How does a small protein hold on to a surface crowded with negative charge? This site on a PITH domain-containing protein from Coscinodiscophyceae is rich in aspartate and glutamate, whose carboxylates are well solvated, so a binder must make up for the water it displaces. Here the binder is a 94-residue minibinder. All the structures and binding outcomes that follow are computed rather than measured.

Target sequence: MANAAGGAAPPPAPDNGKKVDLSDKVEKAGCYARNESSAFPMTNLFIGDDRLGCKSDADEQLILHISFMEFVKVHSIKFTEFNRGTDPEMNPTKIHLYVNRENLGFEDCDDVDPTQTIDLTNADLKEGADPILLKYVKFQRVTSITIFIEDNAGGDITALGGLKLFGRTVATTNMNEFKKQSQ

Starting binder: SIVEEIEEEIARRVQRRYERFLQENRGRGPIDERRLIRQFRRFGPPLERVVRRKFPGYRIELGLQVDPRRREVDVRYRLDGERYRFIVRLRDRQ

Co-folded model of the target and the binder:
Amino acid sequence: MANAAGGAAPPPAPDNGKKVDLSDKVEKAGCYARNESSAFPMTNLFIGDDRLGCKSDADEQLILHISFMEFVKVHSIKFTEFNRGTDPEMNPTKIHLYVNRENLGFEDCDDVDPTQTIDLTNADLKEGADPILLKYVKFQRVTSITIFIEDNAGGDITALGGLKLFGRTVATTNMNEFKKQSQ
Amino acid sequence: SIVEEIEEEIARRVQRRYERFLQENRGRGPIDERRLIRQFRRFGPPLERVVRRKFPGYRIELGLQVDPRRREVDVRYRLDGERYRFIVRLRDRQ
Repeated sequence: MANAAGGAAPPPAPDNGKKVDLSDKVEKAGCYARNESSAFPMTNLFIGDDRLGCKSDADEQLILHISFMEFVKVHSIKFTEFNRGTDPEMNPTKIHLYVNRENLGFEDCDDVDPTQTIDLTNADLKEGADPILLKYVKFQRVTSITIFIEDNAGGDITALGGLKLFGRTVATTNMNEFKKQSQ
Repeated sequence: SIVEEIEEEIARRVQRRYERFLQENRGRGPIDERRLIRQFRRFGPPLERVVRRKFPGYRIELGLQVDPRRREVDVRYRLDGERYRFIVRLRDRQ
């Protein structure tokens, strides 16, 4: 962080701006899943009806890749249980997040260190529960998030009724424009 | 018996993990034996975790070794200190 002669400006404060639902910033065409059920695919999560959620197919593990139209800052993430929690054993319990990584498969998730790991309880999955806070400093210029669901609450498969990310778009500061204005 | 139930659960999950591997590698040419070995070497701990959860009240430790040429997974496990071993024959269902 540079400043004019005669004094150093403090570094910019962390962005504490208002958090908003980032659903309008998701690039749906760039989203995909691995090990999703053909009957309950990831695209159901864009509908907003928890009865039309996403389920895994072969086992409890699931990868969801969320792509954004532009750089975003992601502050928190909300996982919502499938079908009003009628099958709580299908709730995810251990999640790994990877920012700005493309085409991660299950083998890659074992090799690449996650940006953050989240442990969830059934209470966290209730519709009214607060979103899970992320380590915000690590989510400041995000074009995609890969969500690896490693484990669930005991079921043979995993299901989600909802998935929302909260944050804001990245403001771009043009230092050349700043210098011109200061003249 | 509990041994039969545990082995059925393990065998089912081993087969489903193999099917997931096939799906992940669809369109990538012949099966890469080294990738298959790595997959199952890494599957042991999560499988153990799930099996322990499904059979609470038992002490279970397990390990896996795949023979990609034979399409077999050698399962070795301990149940309350006693050692057990069986083979899962992997089937291609695609």

The binder meets the target with two helices. From the first, R12, R13, R17 and R20 reach the target's loop acids D59, E60 and D156, while E24 pairs with target R34. From the second, R35, R38 and R42 face target E107, D110 and D111, and R49 and R53 face target E150 and D151. Each variant changes the binder and is built on and compared with the reference, the best design so far, initially this one.

For R53N, the predicted effect on binding is unfavorable. Binder R53 forms a salt bridge with target D151 and a hydrogen bond to the backbone of target N152. Asparagine is shorter and neutral, so it probably cannot do both jobs, though the variant cannot be placed reliably on the target.

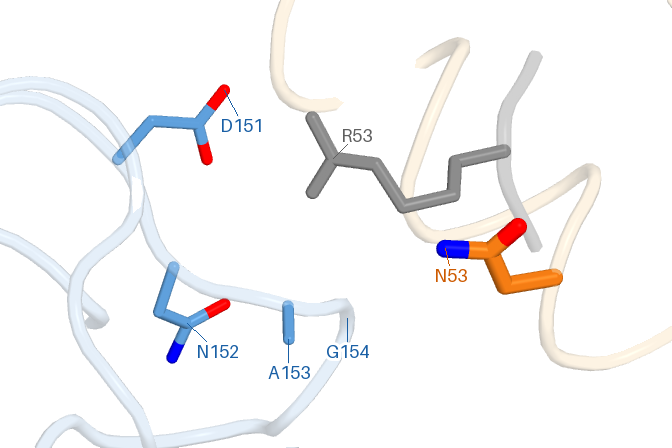
R53N beside target D151, N152, A153 and G154, with the old side chain gray, the new one orange and target residues blue. In every panel, a dashed line is a polar contact in that particular model; some don't hold up in repeat predictions, and the text doesn't count them.

Under R49E, predicted affinity moves sharply downward. Binder R49 pairs with target E150 and D151, and glutamate would put a negative charge against those acids. Repulsion is the likely cause, but there is no dependable pose to confirm it.

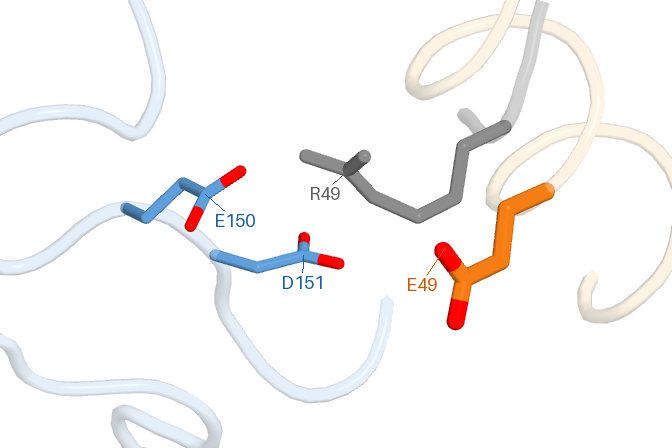
R49E near target E150 and D151.

Carrying R35K/R49N, the binder forms a weaker modelled interaction than the reference does. Lysine retains the charge with which binder R35 engages target E107, whereas asparagine removes the charge facing target E150 and D151. Chemistry points toward position 49, but the changes come together and the new contacts are uncertain.

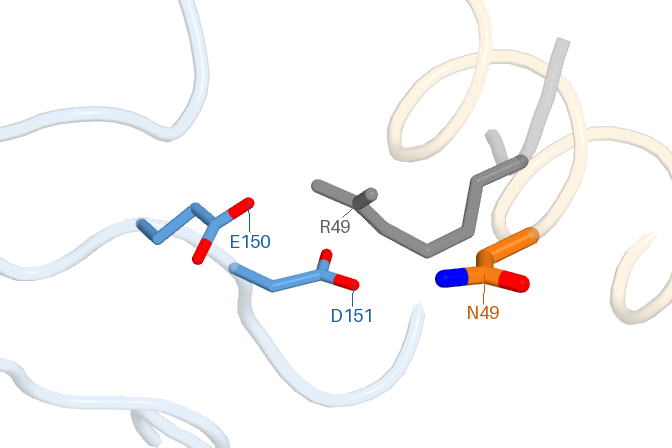
R49N opposite target E150 and D151.

If the binder undergoes R49E/V50I, its complex is expected to form less readily. The charge reversal again replaces a partner of target E150 and D151, while isoleucine enlarges binder V50, which only grazes target E60 and D151. The loss is smaller than with R49E alone, for reasons the uncertain pose leaves unexplained.

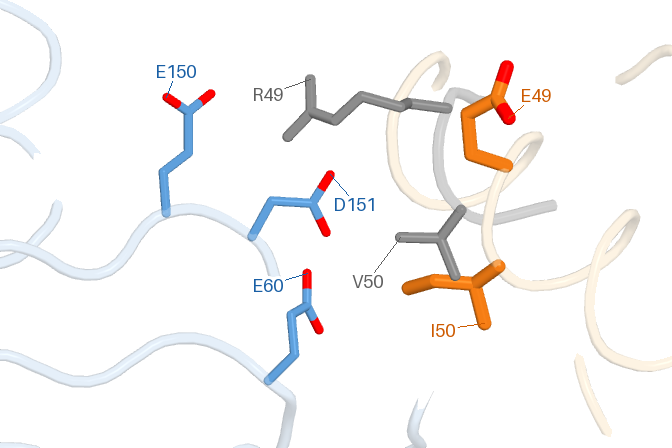
R49E/V50I with target E60, E150 and D151.

Given F21Y, the variant is expected to roughly equal the reference in binding. Binder F21 has no lasting contact, and tyrosine just brushes target E107. Elsewhere, binder R13 settles against target D156 and binder R49 loses its salt bridge to target E150. Position 21 appears peripheral, and the change is not kept.

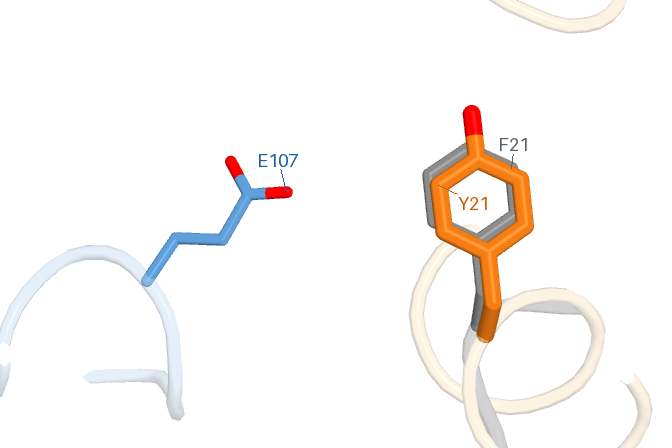
F21Y near target E107.

The computation for R35N/V50L gives essentially unaltered binding. Asparagine gives up the salt bridge to target E107, while leucine rests more fully against target E60 than valine does, and binder R16 gains a salt bridge to target D156. These effects may cancel, or each may be small. The starting design remains the reference.

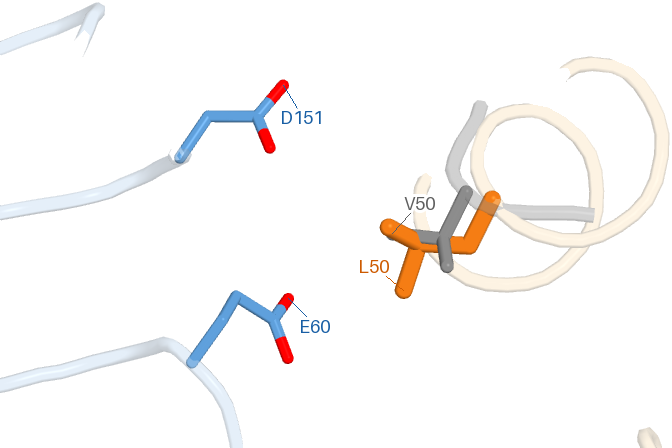
V50L beside target E60 and D151.

For V50R, the predicted effect on binding is strongly favorable. Where valine hardly reaches the target, arginine lies along target E60, forms salt bridges with E60 and D151, and hydrogen bonds to target N152 and the backbone of G154 and G155. Its long, positive side chain seems well matched to this cluster of oxygen atoms. Although binder R16 loses its hydrogen bond to target D57 and binder R49 its bridge to target D151, this variant becomes the reference.

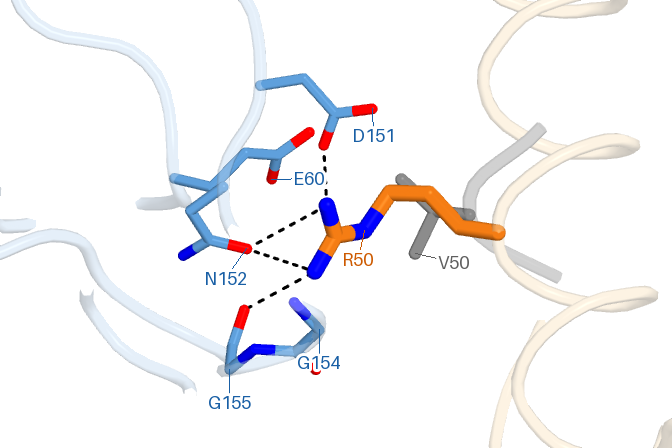
V50R among target E60, D151, N152, G154 and G155.

Under E24K/R38M, computed affinity falls steeply. Binder E24 pairs with target R34 and leans on target F106, so lysine would set like charges together. Binder R38 only skims target E107 in the reference, which makes the reversal the likelier culprit, but neither change is isolated and no trustworthy pose emerges.

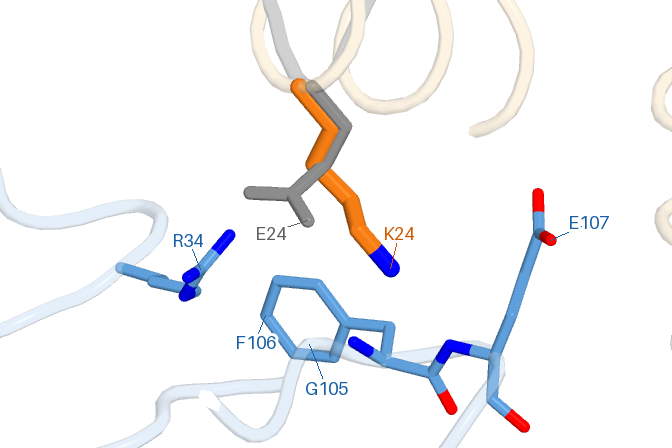
E24K, with the variant laid onto the reference pose, near target R34, G105, F106 and E107.

Carrying R20L/R50S, the binder is predicted to interact far more weakly than the reference. Leucine cannot reproduce the salt bridge from binder R20 to target D59 or its hydrogen bond to target Q61. Serine lacks the reach and charge that binder R50 uses around target E60 and D151. The new pose is uncertain, and the loss cannot be divided between the changes.

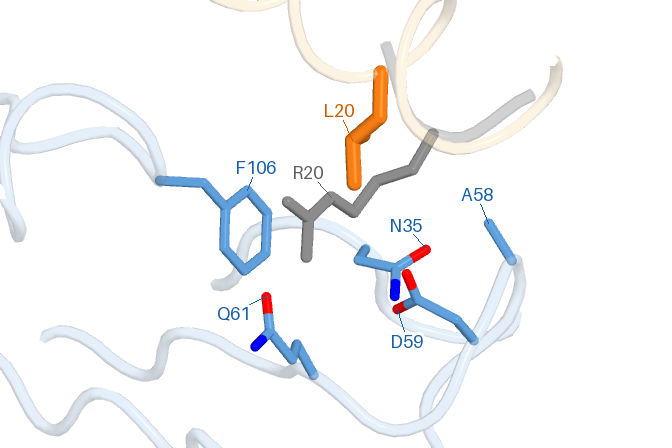
R20L with target N35, A58, D59, Q61 and F106.

With R20N alone, the complex is expected to form much less readily. Besides its polar contacts with target D59 and Q61, binder R20 lies against the ring of target F106. No reliable placement is found for the variant, but a small polar amide plausibly supplies neither a charge for the acid nor a good nonpolar surface for the ring.

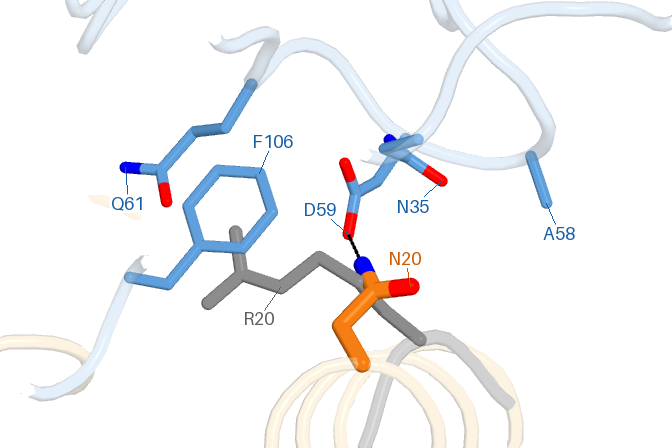
R20N with target N35, A58, D59, Q61 and F106.

Given R16N, the variant is predicted to bind about as well as the reference. Like arginine, asparagine sits against target A58 and hydrogen bonds to its backbone. Those contacts need no charge, which probably explains the tolerance. The reference keeps R16.

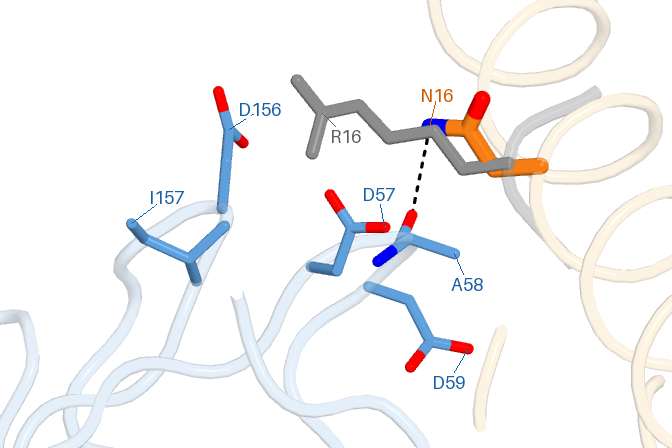
R16N near target D57, A58, D59, D156 and I157.

The computation for P46H/Q65E gives tighter binding. Binder P46 makes no persistent contact, whereas histidine hydrogen bonds to target E60 and rests against target D151. Binder R42 also gains a hydrogen bond to the backbone of target D110. Position 65, on a binder strand, has no steady contact before or after, so histidine is the more plausible contributor, though it is not tested alone. Both changes join V50R in the reference.

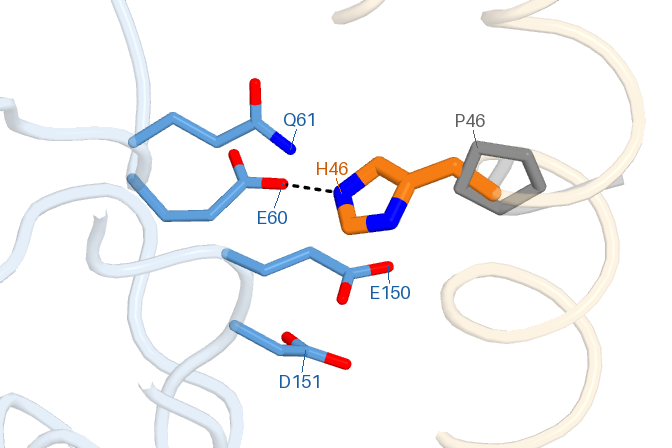
P46H beside target E60, Q61, E150 and D151.

For R20Q/R35G, the predicted effect on binding is strongly unfavorable. Glutamine still touches target N35 and F106 but loses the contacts with target A58, D59 and Q61. Glycine gives up the salt bridge to target E107 and may loosen the second helix. Despite some gains elsewhere, the bridges from binder R13 to target D156 and from binder E24 to target R34 also disappear, so the damage may be spread widely.

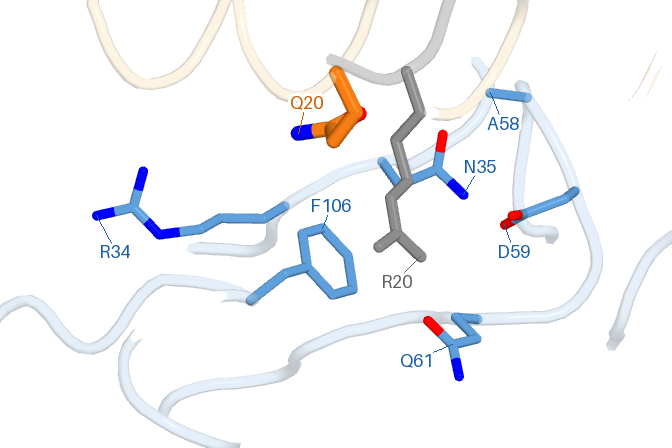
R20Q with target R34, N35, A58, D59, Q61 and F106.

Under R17N, modelled affinity drops a long way. Binder R17 pairs with target D59 and hydrogen bonds to target Q61, while asparagine holds on to nothing. The same substitution is tolerated next door at position 16, where it preserves the contacts. Here, length and charge appear to matter.

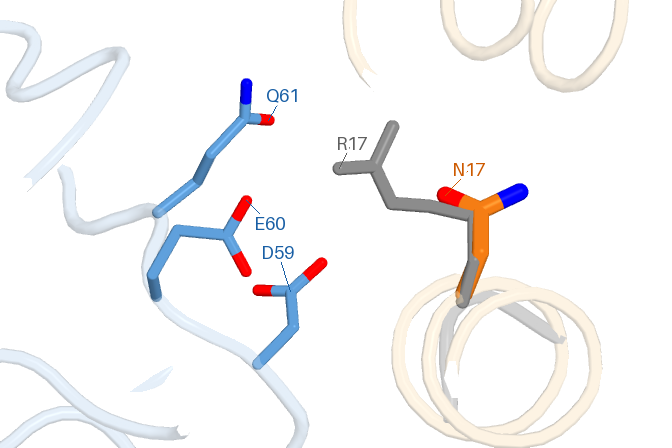
R17N near target D59, E60 and Q61.

Carrying G44F/R50I, the binder forms a weaker predicted interaction than the reference does. Neither residue at binder position 44 engages the target steadily. Isoleucine merely grazes target E60, abandoning the salt bridges and hydrogen bonds of binder R50. That fits the result for V50R, although an effect of phenylalanine on the binder's own fold cannot be excluded.

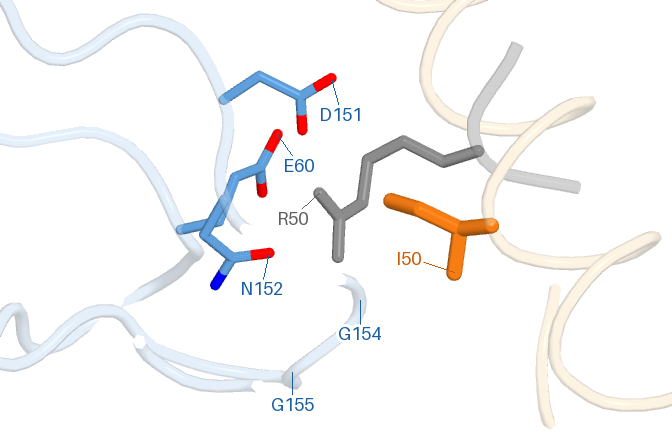
R50I among target E60, D151, N152, G154 and G155.

If the binder undergoes E24F/H46R, its complex is expected to form less readily. Phenylalanine lies against target R34 and G105 but cannot form a salt bridge. Arginine trades histidine's contacts with target E60 and D151 for a salt bridge and backbone hydrogen bond to target E150, while binder R49 loses its own bridge to that acid. The added arginine may simply be taking a neighbor's partner.

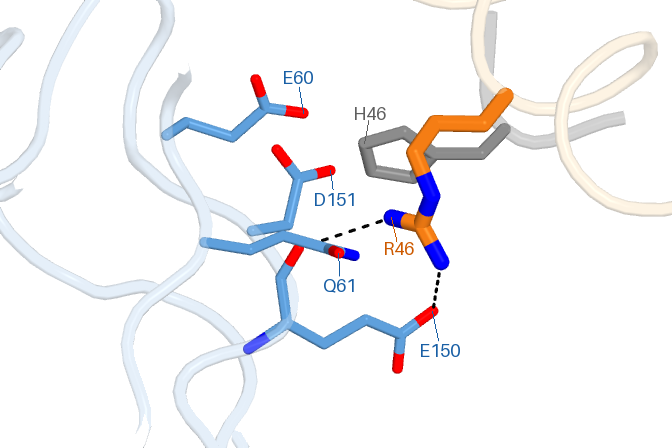
H46R beside target E60, Q61, E150 and D151.

Given R16E/E24R, the variant is expected to fall far short of the reference in binding. In this reference, binder R16 contacts target A58 and pairs with target D156. Glutamate does neither and is probably repelled. Arginine at binder position 24 leaves target R34 for target D59 and Q61, the pose shifts, and binder R12 and R13 lose their bridges to target D156 and E60, respectively. Attractive new contacts can thus accompany a poorer overall fit.

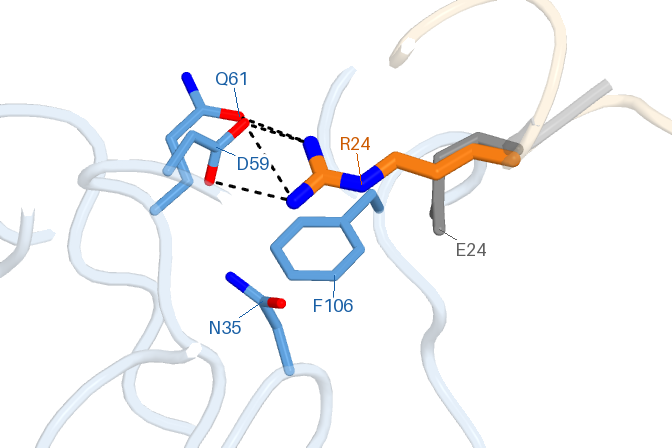
E24R, with the old binder laid onto the new pose, near target N35, D59, Q61 and F106.

The computation for E19L/R20V gives tighter binding. Valine surrenders the polar contacts with target D59 and Q61 but stays against target N35, A58 and F106. Leucine lightly touches target A58, replacing a glutamate with no steady contact, and binder R16 adds contacts with target D59 and D156. A compact nonpolar group may suit this patch better than an amide, and shedding negative charge may help, but the changes are not separated. Both are kept.

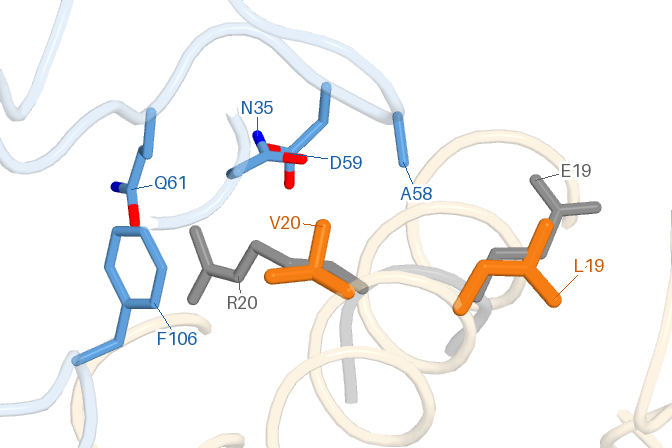
E19L/R20V with target N35, A58, D59, Q61 and F106.

The E19L/R20V variant is the best overall. Relative to the starting design, it carries E19L/R20V/P46H/V50R/Q65E and is predicted to bind far better.

Final binder: SIVEEIEEEIARRVQRRYLVFLQENRGRGPIDERRLIRQFRRFGPHLERRVRRKFPGYRIELGLEVDPRRREVDVRYRLDGERYRFIVRLRDRQ

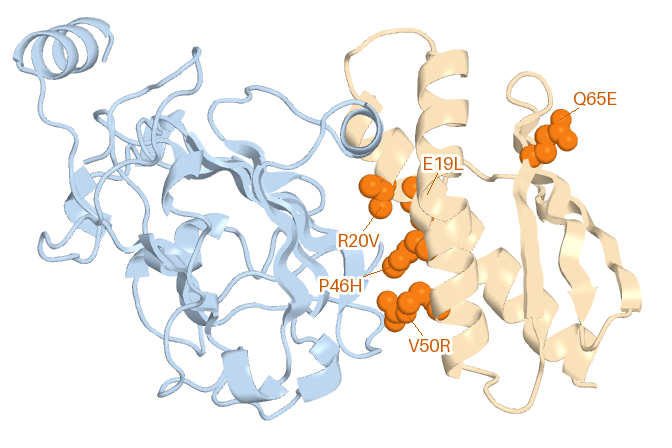
The whole final complex, with the target pale blue, the binder pale orange and side chains that differ from the start as orange spheres.

Against this target, the predictions favor long, positive side chains that reach particular acids. The clearest cases are binder R50, facing target E60, D151 and the adjacent loop backbone, and binder R17, facing target D59 and Q61. Binder R49 and R53 are also worth keeping opposite target E150 and D151. Binder R12, R13, R35, R38 and R42 add modelled salt bridges, though none is tested alone, and position 16 tolerates asparagine in the one setting tried.

Other positions favor different chemistry, on the evidence of paired changes: glutamate at binder position 24 for target R34, histidine at 46 for target E60, and valine at 20, alongside leucine at 19, for target A58 and F106. The predictions argue against acids at binder positions 16 and 49, positive charge at 24, polar amides at 20, and shorter, neutral replacements for the arginines at 17, 49, 50 and 53.